# Editing a nanobody against a Streptomyces peptidoglycan binding-like domain

How can one binder cover aromatic rings while also satisfying nearby acidic groups, which are costly to remove from water? This site on a Streptomyces peptidoglycan binding-like domain-containing protein posed that problem for a nanobody. All structures and binding effects described here were predicted by computation, not measured.

Target sequence: MNPCDDYAAVETAAGTVWLPVCSGTDTTCELRWEHQGPEHKSPAALALQVSLNQCYNQGLTEDGYFGPVTEAALKRVQAQIGAFVDGVYGPFTRDAMLHAGTWGDERIRYNGPGGT

Starting nanobody: QVQLVESGGGLVQPGGSLRLSCAASGFTVSDYYMYWVRQAPGKGPEWLSHMSHRLGFTKYTDSVKGRFTISRDNAKNTLYLQMNSLKPDDTAVYYCVARSSTSYRGYYWGQGTQVTVSS

Residues are numbered sequentially along each chain, not by an antibody scheme. Each variant was made from the best design so far, called the working design, and compared with it.

## H50V

With H50V in CDR2, the variant ranked far worse than the starting design, and no reliable complex was predicted. The histidine had hydrogen-bonded to target Y7 and rested against target Y7 and W18. Valine is shorter and nonpolar, so it probably could not fill either role.

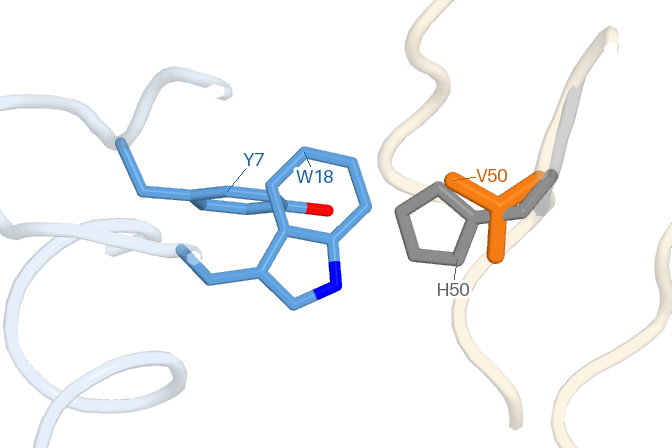
H50V overlaid on the earlier pose near target Y7 and W18, with the old side chain gray, the new one orange and target residues blue. Throughout, dashed lines are the polar contacts of just the one model drawn; some don't hold up in repeat predictions, and the text doesn't count them.

## H50Y + F57M + Y104F

H50Y + F57M + Y104F scored far below the working design and gave no dependable binding pose. The edits enlarged the ring beside target Y7 and W18, removed a ring from target P43 and L46, and deleted a hydroxyl near target Q54 and D105. Crowding at binder position 50 was plausible, but was not tested separately.

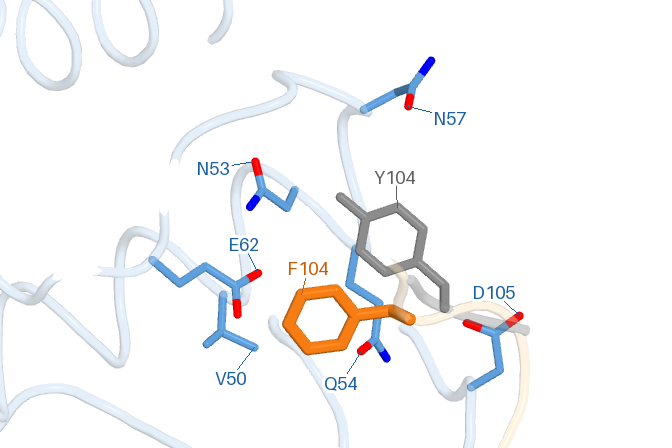
Y104F overlaid on the earlier pose near target N53, Q54 and D105.

## K59E

K59E sent computed binding far down, leaving the nanobody's placement uncertain. This CDR2 lysine had formed a salt bridge with target D6, hydrogen-bonded to the target Y7 backbone and lain against target Y7 and W18. Glutamate probably turned the attraction to that aspartate into repulsion.

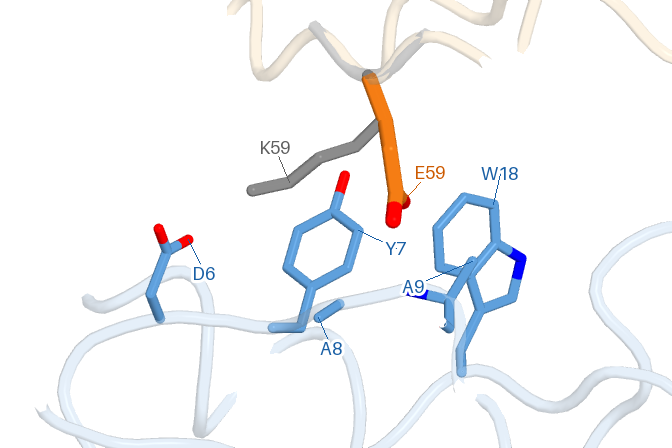
K59E overlaid on the earlier pose near target D6, Y7 and W18.

## Y35H

The CDR1 edit Y35H ranked better and was carried forward. Both tyrosine and histidine lay against target W103, so the contacts did not explain the gain. The smaller ring may have fitted more easily beside the bulky indole.

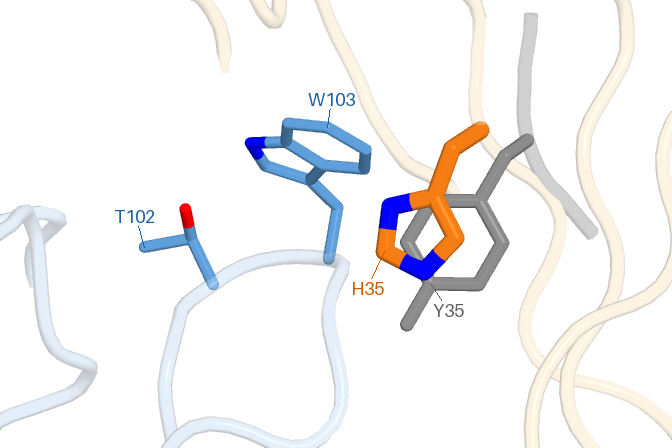
Y35H beside target T102 and W103.

## S101T

S101T, in CDR3, scored about level with the new working design and was not kept. Either side chain only grazed target E62, apparently giving the extra methyl group little to do.

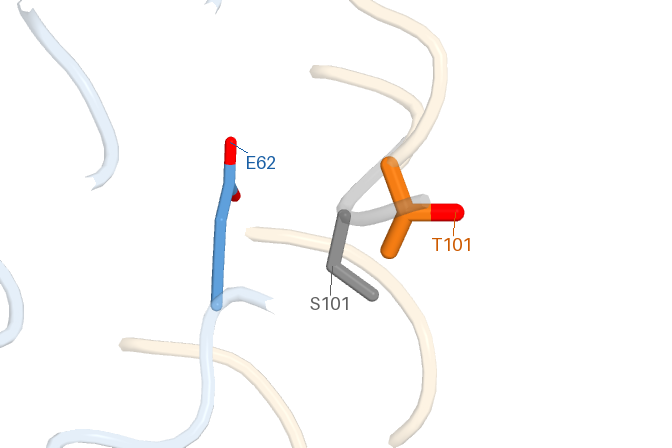
S101T beside target E62.

## L55I + R99N

L55I + R99N ranked worse. In CDR2, isoleucine settled against target D63, which leucine had only brushed. In CDR3, however, asparagine lost the arginine's salt bridge to target E62 and found no lasting partner. Binder Y33 also lost its packing with target V50. The missing charge pair was a likely cause, though not an isolated one.

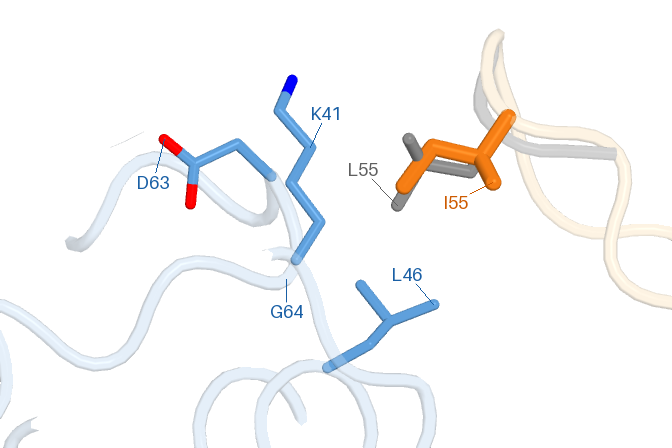
L55I near target K41, L46, D63 and G64.

## L55F + Y104F

Computed binding stayed about the same with L55F + Y104F, and neither edit was kept. Binder F55 gained packing against target K41. Binder F104 stayed against target Q54 and D105 but lost the tyrosine's hydrogen bond to the latter's backbone. The two effects may have been small, or may have cancelled.

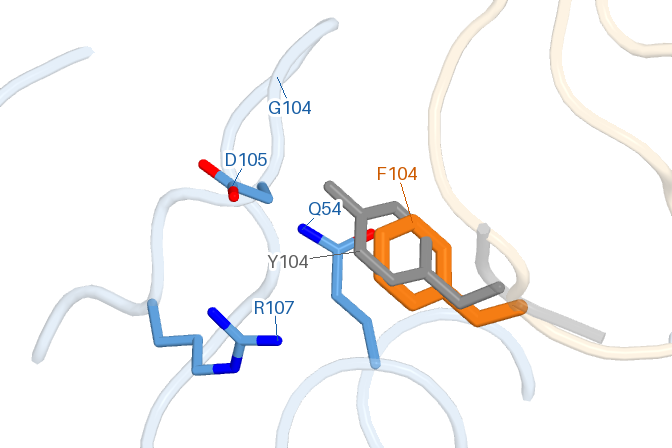
Y104F near target Q54 and D105.

## Y33P + F57D + S101I

Y33P + F57D + S101I ranked far worse, with no convincing bound arrangement. Binder Y33 had covered target V50 and hydrogen-bonded to target E62, a bond proline cannot supply. Aspartate put a charge where binder F57 had met the largely nonpolar target Y7, P43 and L46. Either seemed more damaging than editing the peripheral binder S101.

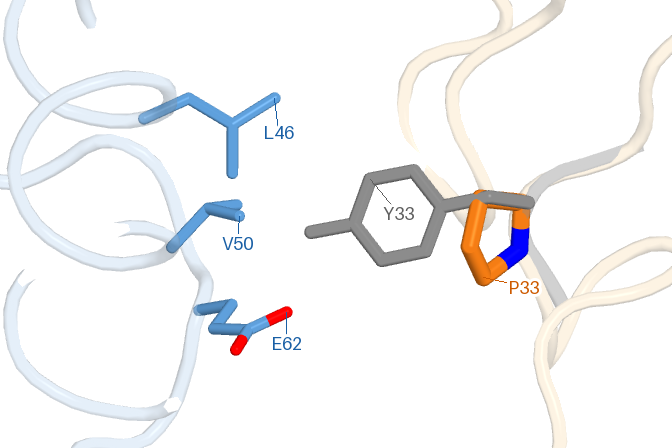
Y33P overlaid on the earlier pose near target L46, V50 and E62.

## L55W + S101K

L55W + S101K scored below the working design. Tryptophan spread across target K41, S42 and D63, while lysine made no stable contact, although the serine had been near target E62. The contacts did not explain the decline, but broader packing was evidently not enough.

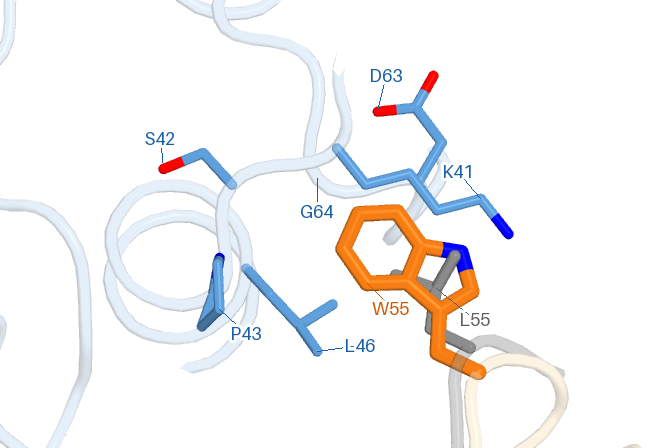
L55W near target K41, S42 and D63.

## R54N + R105H + Y107W

With R54N + R105H + Y107W, computed binding went up, and all three edits joined the working design. Neither arginine had held a steady contact, nor did binder N54. In CDR3, however, the new histidine leaned on target D105 and hydrogen-bonded to it and to target R107, consistent with a ring that can both donate and accept.

The tryptophan preserved the tyrosine's contacts with target W103 and G104 and added a hydrogen bond to target D105. Elsewhere, binder Y104 reached target N53, while binder H35 lost its packing with target W103. Closer engagement of this target loop probably helped, but no single edit could be credited.

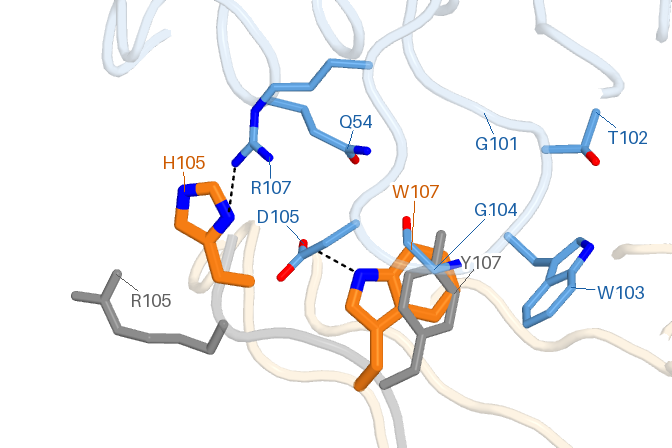
Y107W and R105H near target W103, G104, D105 and R107.

## S30E + G106L

S30E + G106L ranked better and became the working design. Neither position, in CDR1 and CDR3 respectively, steadily touched the target before or after, though binder H105 gained packing against target Q54. Replacing a flexible glycine may have steadied CDR3, but direct contacts could not explain the result.

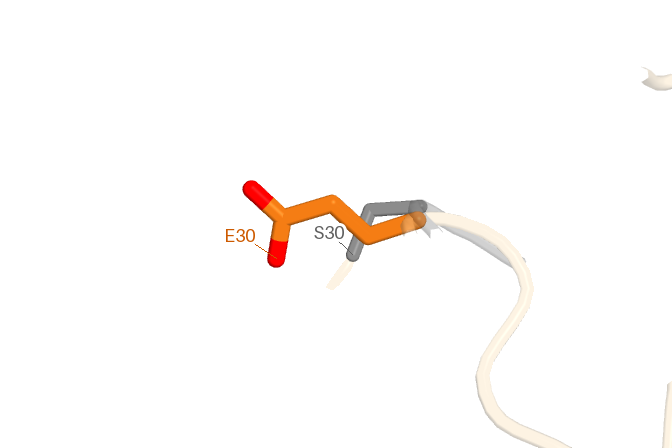
S30E, with no target residue close enough to draw.

## F57G + S101L

Computed binding fell steeply with F57G + S101L, and no trustworthy pose emerged. Glycine removed the ring that had covered target Y7, P43 and L46, and may have loosened CDR2. That seemed likelier to matter than replacing a serine that only skimmed target E62.

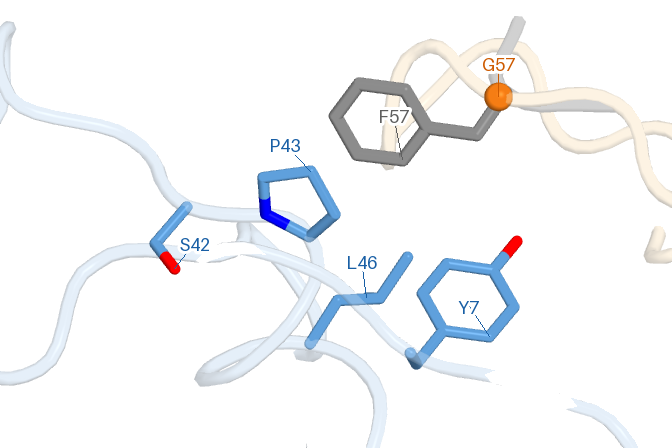
F57G overlaid on the earlier pose near target Y7, P43 and L46.

## S101G + W107I

S101G + W107I scored below the working design. Glycine, like serine, hardly met target E62. Isoleucine retained contact with target G104 and D105 but no longer reached target W103. Binder H105 also lost its hydrogen bonds to target N57 and D105 and its packing with target Q54, suggesting that the broad tryptophan ring had supported neighboring contacts.

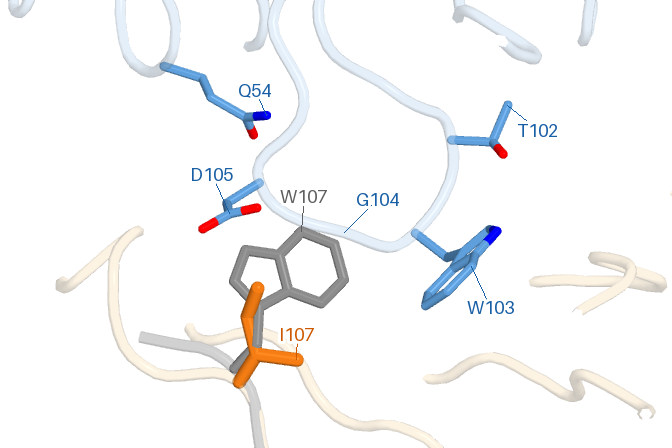
W107I near target W103, G104 and D105.

## Y33W + F57M + S101N

The variant Y33W + F57M + S101N ranked worse. Tryptophan kept a hydrogen bond to target E62 and lay against target L46 and V50, while asparagine found no steady partner. Methionine held only target P43, giving up the phenylalanine's contacts with target Y7 and L46. Thinner coverage there may have hurt, although contacts also shifted elsewhere.

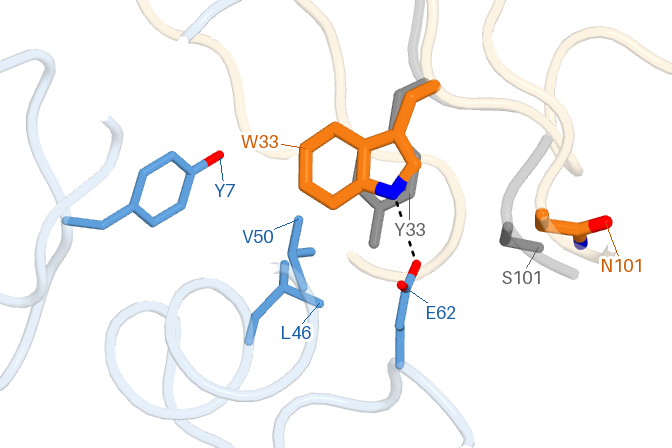
Y33W and S101N near target L46, V50 and E62.

## R99Y + Y104H + W107F

R99Y + Y104H + W107F scored far below the working design. Binder Y99 traded the salt bridge with target E62 for a hydrogen bond to target Q54. Binder H104 lost the tyrosine's contacts with target N53, Q54, N57 and G59, and binder F107 fell short of target D105. These losses across CDR3 probably added up.

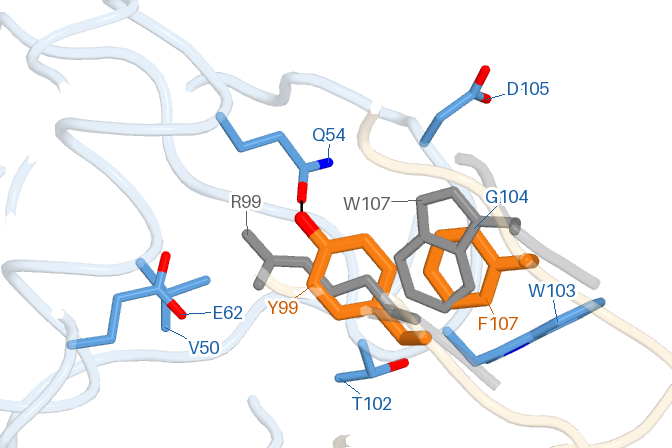
W107F and R99Y near target Q54, E62, W103 and D105.

## H50Y + K59W + H105Y

H50Y + K59W + H105Y ranked far worse and could not be placed reliably on the target. Larger rings replaced three hydrogen-bonding side chains, two facing target Y7 and one facing target N57, D105 and R107. Crowding and loss of the salt bridge to target D6 were both plausible causes.

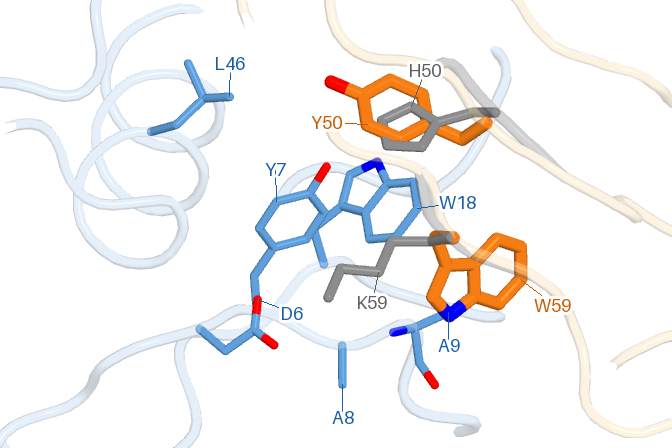
K59W and H50Y overlaid on the earlier pose near target D6, Y7 and W18.

## S103N

S103N left computed binding essentially unchanged and was not kept. Neither residue at this CDR3 position made lasting contact with the target, consistent with a neutral swap.

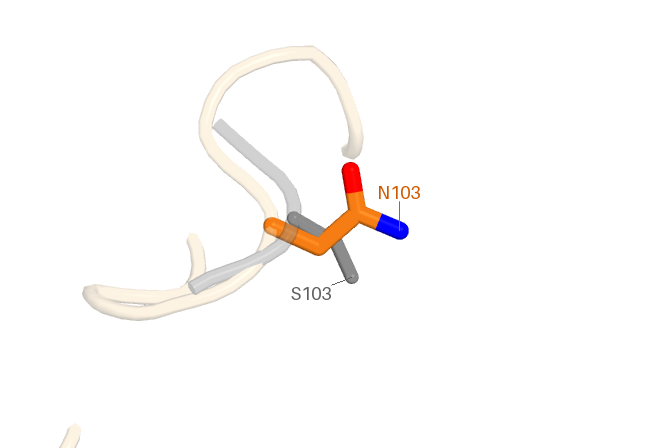
S103N, with no target residue close enough to draw.

## K59M + W107Y

With K59M + W107Y, computed binding went far down. Methionine lay along target Y7, A8, A9 and W18, but lost the salt bridge to target D6 and the hydrogen bond to the target Y7 backbone. Tyrosine gave up target D105 while hydrogen-bonding to the target G104 backbone. Because earlier working designs had carried that tyrosine, losing the lysine was probably the larger cost.

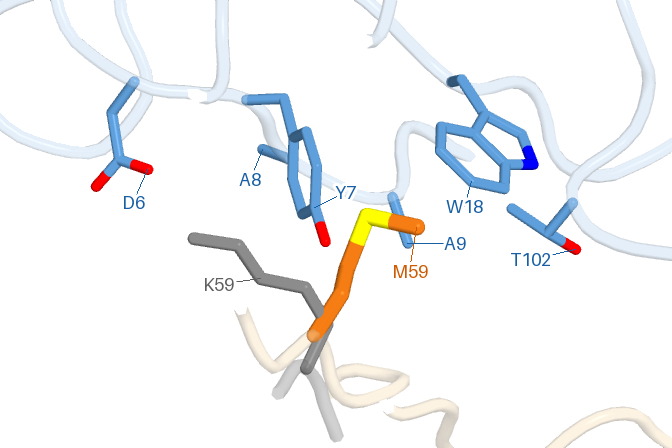
K59M near target D6, Y7, A9 and W18.

## The final design

The best design carried S30E + Y35H + R54N + R105H + G106L + Y107W. It ranked far better than the start, and its interface was predicted with moderate confidence.

Final sequence: QVQLVESGGGLVQPGGSLRLSCAASGFTVEDYYMHWVRQAPGKGPEWLSHMSHNLGFTKYTDSVKGRFTISRDNAKNTLYLQMNSLKPDDTAVYYCVARSSTSYHLWYWGQGTQVTVSS

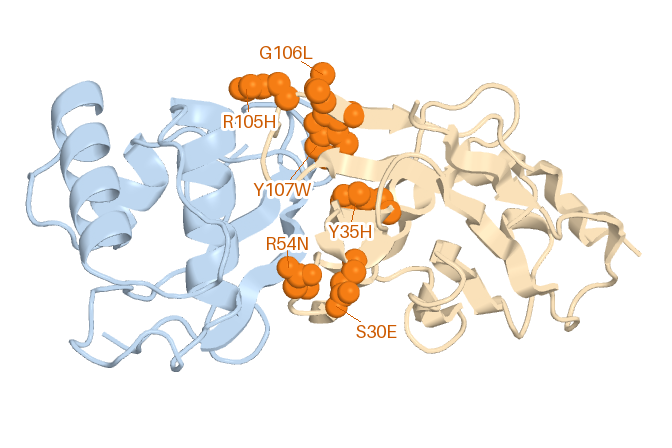
The final complex, with the target pale blue, the binder pale orange and side chains that differ from the start as orange spheres.

## What this target wants from a binder

Around target Y7 and W18, the predictions favored a hydrogen-bonding histidine at binder position 50, an aromatic ring at 57, and a lysine at 59 to pair with target D6. Every variant that altered one of these ranked worse or far worse, although binder F57 was never edited alone. At target E62, they favored the hydrogen bond from binder Y33 and the positive charge of binder R99.

In CDR3, the preferred combination was binder Y104 against target N53 and Q54, binder H105 bonding to target D105 and R107, and binder W107 covering target W103. Binder framework residues V37, P45, W47 and W109 also surrounded that target tryptophan, but were never varied. Nearby, histidine scored above tyrosine at binder position 35. Binder E30 and L106 helped as a pair without steady target contacts, whereas no variant editing binder position 55, 101 or 103 brought a gain.

The predictions argued against reversing or removing the charges that met target acids, stripping rings from nonpolar patches, and trading well-placed polar contacts for extra bulk.